# Tuning a minibinder against a glutathione S-transferase, residue by residue

The target is a protein from Alphaproteobacteria annotated as a glutathione S-transferase, and the sequence used here may be a single domain of it. The binder is an 89-residue helical minibinder.

Target sequence: MIYKVLTADQLAEVERGGLMQAPVDIADGYVHFSTSKQVQETLSTWFWDQTGCVLVSVSSNDFGPDLKWEVSRGGDFFPHVYAEVREYHISSIWPLDEFDADGSPLAPEFVLRQPEPTSKPERKA

Starting binder: SSELEKLVDHRIGRKVDEIKEFMQTPGGGINMVLMGAKNLMSIIEEKISSLENSEEKDEVRDEAIELLYEYLARLRIYKEALEAEAALQ

The predicted pose of the binder on its target:
Amino acid sequence: MIYKVLTADQLAEVERGGLMQAPVDIADGYVHFSTSKQVQETLSTWFWDQTGCVLVSVSSNDFGPDLKWEVSRGGDFFPHVYAEVREYHISSIWPLDEFDADGSPLAPEFVLRQPEPTSKPERKA
Amino acid sequence: SSELEKLVDHRIGRKVDEIKEFMQTPGGGINMVLMGAKNLMSIIEEKISSLENSEEKDEVRDEAIELLYEYLARLRIYKEALEAEAALQ
């Protein structure tokens, strides 16, 4: 499973049959996702103090060659989907209504316990 | 002071420093960092507006506004650098 944070407006767009997409996805030309081991950093870095967000999961196996593991700032591989992502790709949805002391939304404990996809390349230390 | 830290929101300085660190890190993700910088600038601008509209006009409030303008000025420099780098890609 791979995970994406959506705002309420972005989820509403998906639910009315639109694309799962943030402005940064449009600018970069692919849909940004995080693994179970990356999601809390994503929330802390980019979504602090943001209310009304949800976390969605999709299967990394649903995209074939359109799923690419690409190095981002910090040297880790992040899952990028070079395809349209729609409501029918969603496996699960969690509201992000719990926050840490710094105002970061907390990822659900179930999500944090999940393994990363086996397709993720090994990062050299 | 504690009052100044509360008025400014002590997290803002840390977040400005994080944008700078991301700029200095080689690799992809320029558009993510640029969006983060723009969002933080909006948060700071709203905070300044709220403080400027306060009926309480004291030295601590004025110090908070000045510090927030200093953060905004730093972020503007970072945003321009990120935009220039993004245009090369």
């Amino acid at each position: 499973m791979i995970y994406k944070v959506l705002t309420a407006d972005q989820l509403a767009e998906v639910e009315r049959g639109g694309l799962m997409q943030a402005p940064v996805d449009i600018a970069d030309g692919y849909v940004h996702f995080s693994t179970s081991k990356q999601v809390q950093e994503t929330l802390s870095t980019w979504f602090w103090d943001q209310t009304g967000c949800v976390l969605v999961s999709v299967s990394s196996n649903d995209f074939g060659p359109d799923l690419k593991w690409e190095v981002s700032r910090g040297g880790d591989f992040f899952p990028h989907v070079y395809a349209e992502v729609r409501e029918y790709h969603i496996s699960s949805i969690w509201p992000l209504d719990e926050f840490d002391a710094d105002g970061s939304p907390l990822a659900p404990e179930f999500v944090l316990r999940q393994p990363e996809p086996t397709s993720k390349p090994e990062r050299k230390a | 002071s504690s009052e100044l830290e509360k008025l400014v929101d002590h997290r803002i300085g840390r977040k400005v420093d994080e944008i700078k660190e991301f700029m200095q890190t080689p690799g992809g993700g320029i558009n993510m960092v640029l969006m983060g910088a723009k969002n933080l600038m909006s948060i700071i601008e709203e905070k300044i507006s709220s403080l400027e509209n306060s009926e309480e006009k004291d030295e601590v409030r004025d110090e908070a506004i000045e510090l927030l303008y200093e953060y905004l000025a730093r972020l503007r420099i970072y945003k321009e650098a990120l935009e220039a780098e993004a245009a090369l890609q």

The target's site combines helical residues (P23, V24, A27, D28 and S44 to W46), strand residues (V71 and S72) and loop residues (Y30, H32, W48, D49, R73, D102 and G103). It offers exposed aromatic rings, several acidic side chains and the positive charge of R73. The binder meets it with helix 2, helix 3 and the loop between them.

Every structure here is a computed model, and every gain, loss or unchanged result is an estimate that has not been measured. Each mutant is compared with the parent, meaning the best design so far, and all replacements are in the binder.

## 1. G36D

G36D is expected to hurt badly. In the parent, G36 lies in helix 3 and only grazes the target's W46, while the mutant yields no reliable bound structure. Glycine lets a helix approach a surface closely, so aspartate probably forces both bulk and charge into a tight space beside the aromatic ring. The parent keeps G36.

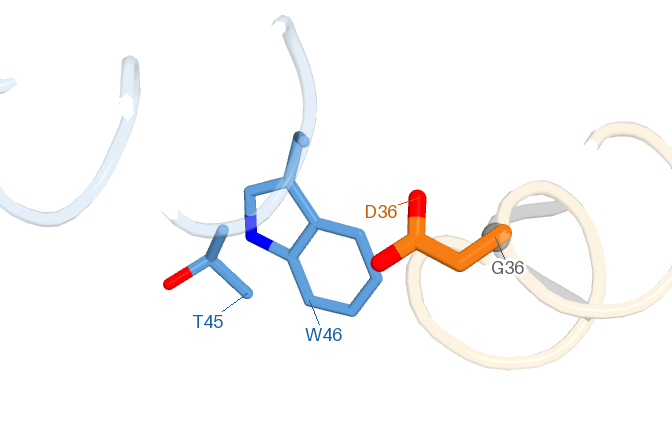
G36D near the target's T45 and W46, with the mutant laid onto the parent's pose, the old side chain in gray, the new one in orange and target residues in blue. Throughout, dashed lines are the polar contacts of just the one model drawn; only those that persist from model to model count as bonds in the text.

## 2. F22I

F22I is expected to make little difference. F22, in helix 2, rests against the target's T45, W46 and R73, and its backbone hydrogen-bonds to R73. Isoleucine retains only the W46 contact, which suggests that hydrophobic contact with this tryptophan is the part that matters most. With nothing gained, F22 stays.

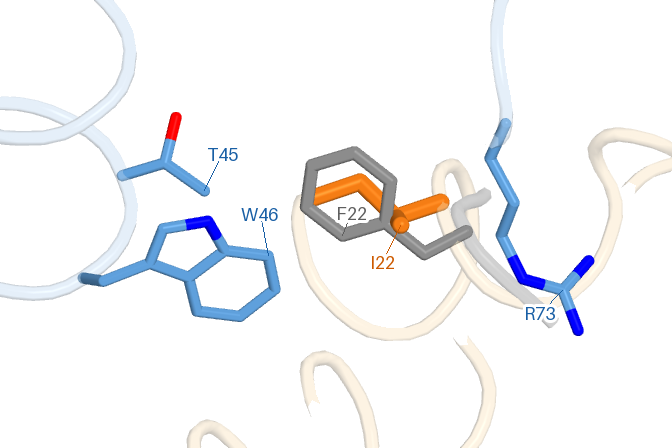
F22I beside the target's T45, W46 and R73.

## 3. M35L

The replacement M35L is expected to hurt. M35, in helix 3, makes only light contact with the target's V24, yet with leucine the complex cannot be modelled with confidence. Both residues are hydrophobic, so shape may be the issue: a flexible, unbranched methionine can fit where a forked leucine cannot. The replacement is dropped.

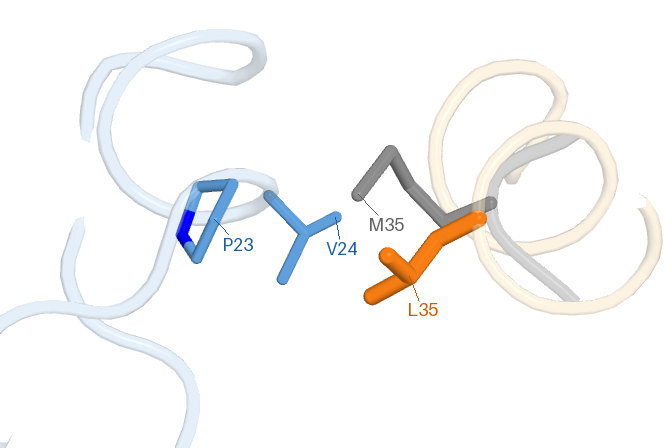
M35L near the target's P23 and V24.

## 4. I43K

I43K is expected to help. Isoleucine at this helix 3 position lies against the target's W48, and lysine does the same, so the contacts do not explain the gain. Lysine can lay its hydrocarbon stem along a ring while keeping its charged tip in water, and that charge may suit the acidic surroundings, though no salt bridge appears. This mutant becomes the parent.

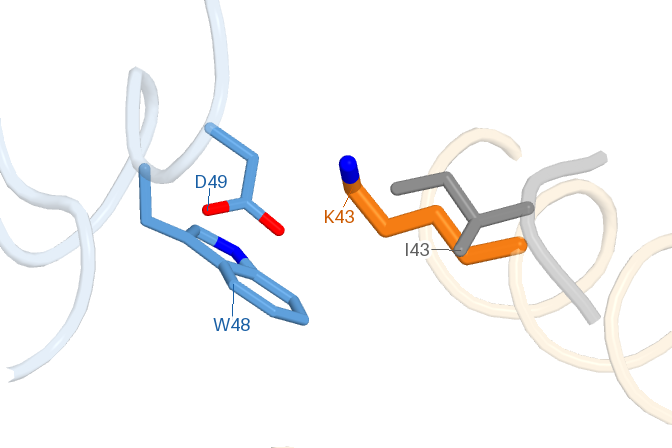
I43K with the target's W48 and D49.

## 5. K15S

A large penalty comes with K15S, which is expected to hurt. From helix 2, K15 leans on the target's W48 and hydrogen-bonds to the backbone of S44. The serine mutant has no dependable binding pose, plausibly because so short a side chain cannot span the distance to do both jobs. K15 is retained.

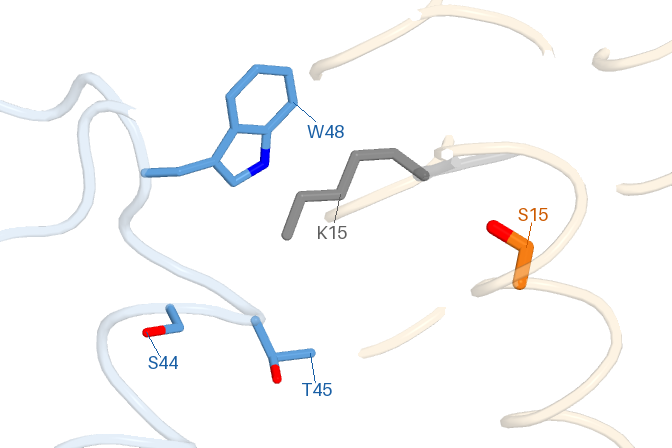
K15S near the target's S44, T45 and W48, with the mutant laid onto the parent's pose.

## 6. G28Y

G28Y is expected to be roughly neutral. The binder's G28 sits in the loop between helices 2 and 3, where it skims the target's V71, S72 and R73. Tyrosine only brushes R73, so the large ring seems to be accommodated without finding a useful partner. The parent is unchanged.

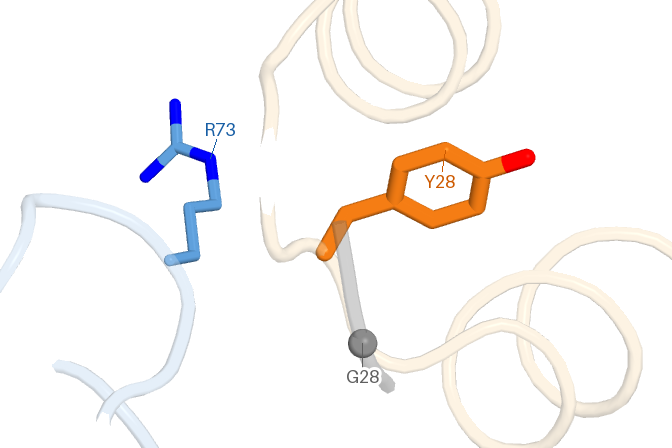
G28Y beside the target's R73, with the parent binder laid onto the mutant's pose.

## 7. G29S

The prediction for G29S is that it helps. This loop glycine has only a glancing contact with the target's R73, whereas serine forms a hydrogen bond to the target's D28. Elsewhere, the binder's V33 loses its contact with W46. A small hydroxyl group is a good partner for a carboxylate, and the new bond, perhaps with some stiffening of the loop, appears to outweigh that loss. The parent now carries G29S + I43K.

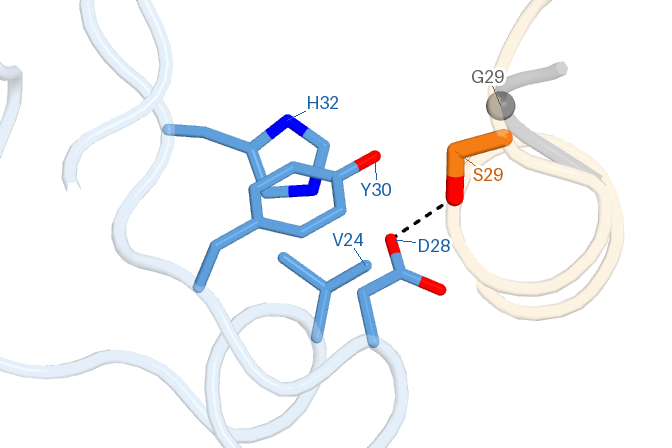
G29S among the target's V24, D28, Y30 and H32.

## 8. R11N

R11N is expected to hurt. R11, in helix 2, lies against the target's W48 and D102, forms a salt bridge with D49 and hydrogen-bonds to the backbone of D102. Asparagine keeps only faint contact with W48 and D102. Being shorter and uncharged, it is probably a poor match for this acidic patch, and R11 remains.

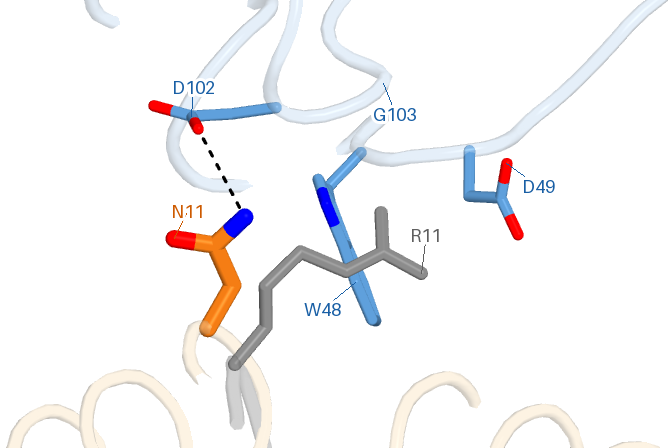
R11N with the target's W48, D49, D102 and G103.

## 9. S29K

S29K is expected to hurt severely. The parent's S29 hydrogen-bonds to the target's D28, but the lysine mutant gives no trustworthy complex. Although a positive charge might look attractive next to an aspartate, glycine and serine both fare better here, suggesting that the loop has room only for a small residue. Serine stays.

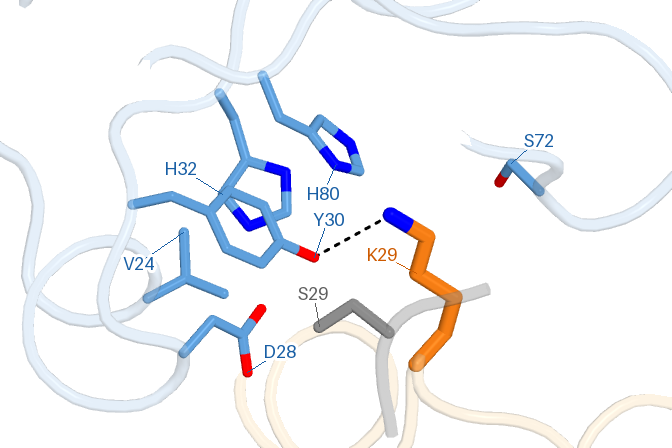
S29K among the target's V24, D28, Y30, H32, S72 and H80.

## 10. K15S

Made again, now in the parent carrying S29, K15S is still expected to hurt greatly. This time there is a pose to inspect: serine hydrogen-bonds to the target's W48, and the binder's N31 gains packing against the target's D28. Gone are the lysine's bond to the S44 backbone and its broader contact with W48. The new contacts evidently do not make up for the old, so K15 is kept.

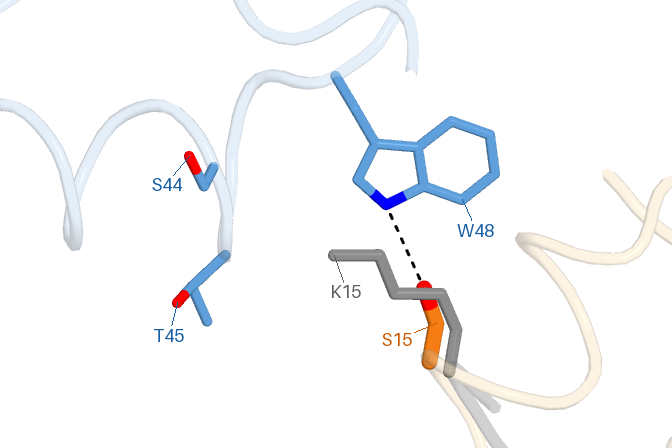
K15S beside the target's S44, T45 and W48.

## 11. M35P

M35P, too, is expected to hurt a great deal. In the current parent, M35 nestles against the target's P23 and V24; with proline, no convincing bound arrangement emerges. Proline lacks methionine's reach and the backbone NH needed for helical hydrogen bonding, so it may distort helix 3 as well as lose the contact. It is not carried forward.

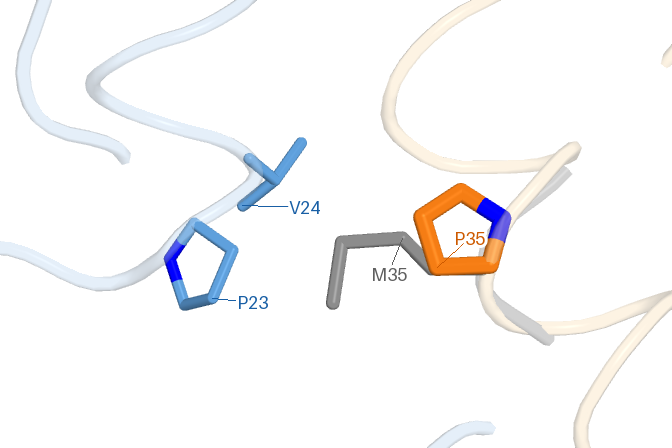
M35P near the target's P23 and V24.

## 12. E85A

E85A is expected to help. Neither glutamate nor alanine at this helix 4 position makes lasting contact with the target, so the interface offers no direct explanation. Alanine favors helices, and the change removes a negative charge from a binder facing an acidic site, but both reasons are conjecture. The parent becomes G29S + I43K + E85A.

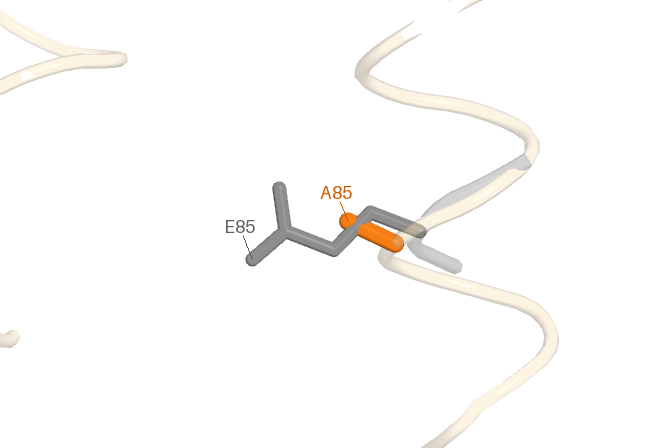
E85A, with no target residue close enough to be drawn.

## 13. K15A

With K15A, the change is expected to hurt. Alanine cannot make the lysine's hydrogen bond to the target's S44 backbone, and it hardly reaches W48. Together with the serine mutants, this suggests that a short side chain, polar or not, is inadequate here. The parent holds on to K15.

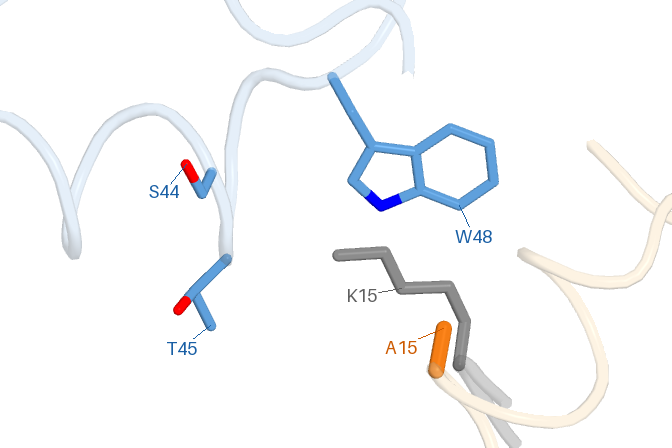
K15A beside the target's S44, T45 and W48.

## 14. F22N

F22N is expected to hurt. Where phenylalanine covers the target's T45, W46 and R73, asparagine contacts only R73. Isoleucine kept W46 without R73 and was tolerated, so the likely cost here is the loss of a nonpolar partner for W46. The replacement is discarded.

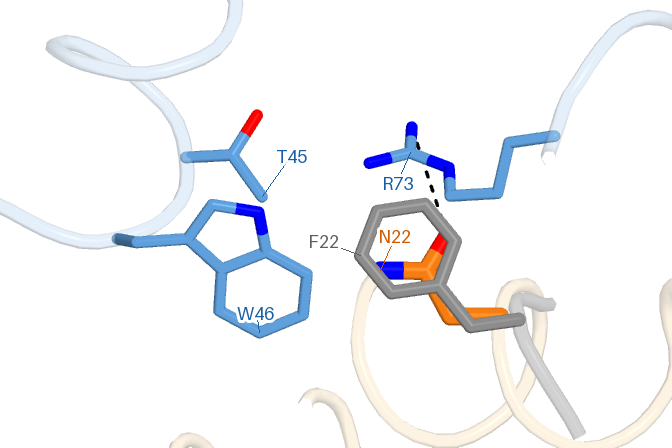
F22N with the target's T45, W46 and R73.

## 15. F22M

Little change is expected from F22M. Methionine gives up the phenylalanine's contact with the target's T45 but still sits against W46 and R73. This fits the other mutants at position 22, which appears to need a sizeable hydrophobic group, though not necessarily a ring. F22 remains in the parent.

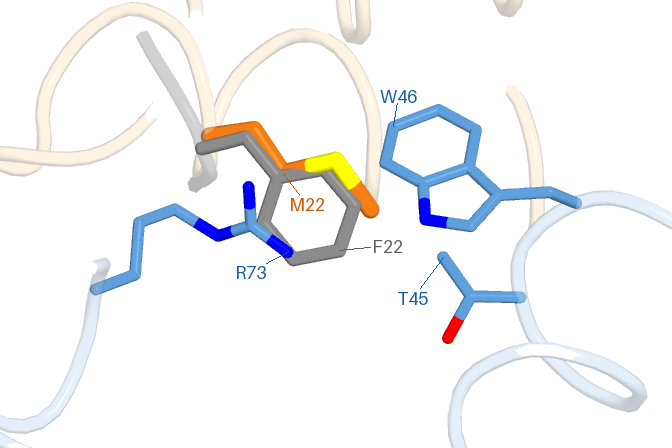
F22M with the target's T45, W46 and R73.

## 16. P26D

P26D is expected neither to help nor to hurt appreciably. P26, in the binder's loop, is at the fringe of the target's R73, and aspartate makes no persistent target contact. No salt bridge forms with the arginine, so this position probably contributes little to the interface with either residue. P26 stays.

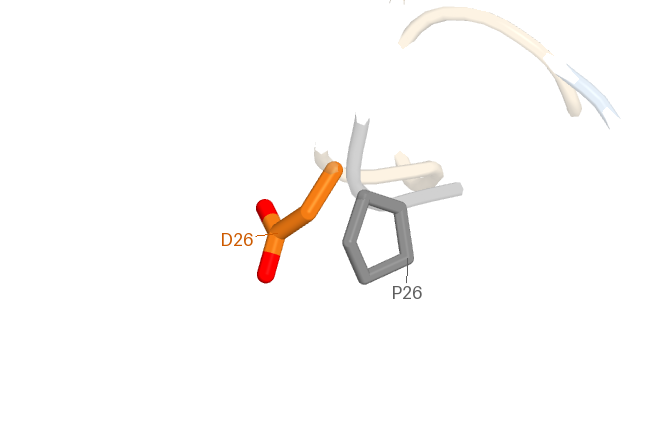
P26D, with no target residue close enough to be drawn.

## 17. N31D

N31D is expected to hurt heavily. N31, in helix 3, sits against the target's A27 and hydrogen-bonds to the target's D28, while the aspartate mutant has no credible docked structure. The two side chains are nearly the same shape, which points to chemistry: a hydrogen-bond donor becomes a negative charge facing another negative charge. N31 is retained.

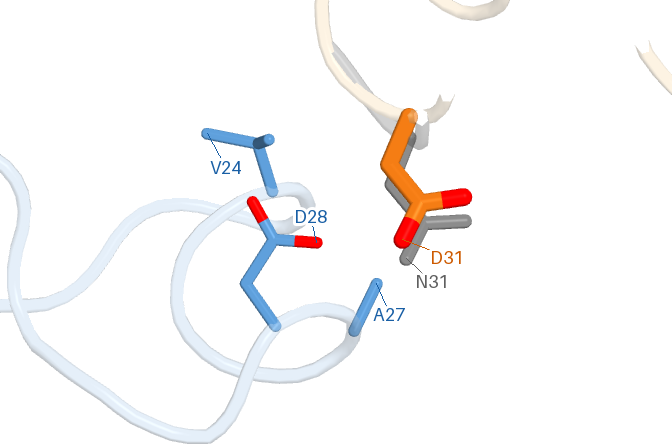
N31D near the target's V24, A27 and D28.

## The resulting design

The best design is G29S + I43K + E85A. It is predicted to be a large improvement on the starting binder, and its interface is modelled with confidence.

Final binder: SSELEKLVDHRIGRKVDEIKEFMQTPGGSINMVLMGAKNLMSKIEEKISSLENSEEKDEVRDEAIELLYEYLARLRIYKEALEAAAALQ

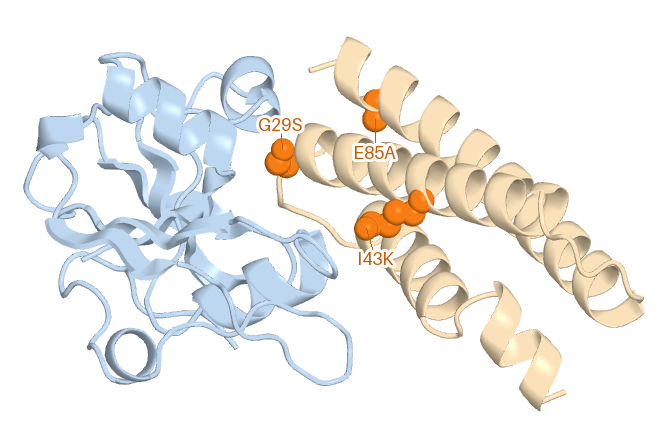
The whole final complex, with the target in pale blue, the binder in pale orange and the side chains that differ from the start as orange spheres.

## What this target wants from a binder

Around the target's W48, D49 and D102, the predictions favor long, positively charged side chains. The binder's R11 pairs with D49, K15 reaches the S44 backbone, and both lie against W48, as does K43. Shortening R11 or K15 is expected to hurt. L40 also contacts W48 and R14 forms a salt bridge with D102, though neither was varied.

Around the target's W46, P23 and V24, the models favor well-fitted nonpolar groups. Binder position 22 accepts phenylalanine, isoleucine or methionine, while position 35 prefers methionine to leucine or proline. M32, also untested, touches the target's V24, H32 and W46.

At the target's D28, the favored partners are small, neutral hydrogen-bond donors, namely the binder's S29 and N31. Binder loop positions 26 and 28 tolerate the replacements tried without benefit, and alanine is preferred to glutamate at position 85, away from the interface.

The predictions argue against aspartate at binder positions 31 and 36, lysine at 29, asparagine at 22 and proline at 35. Even a residue with little apparent contact, such as G36, may be worth keeping for the space it leaves.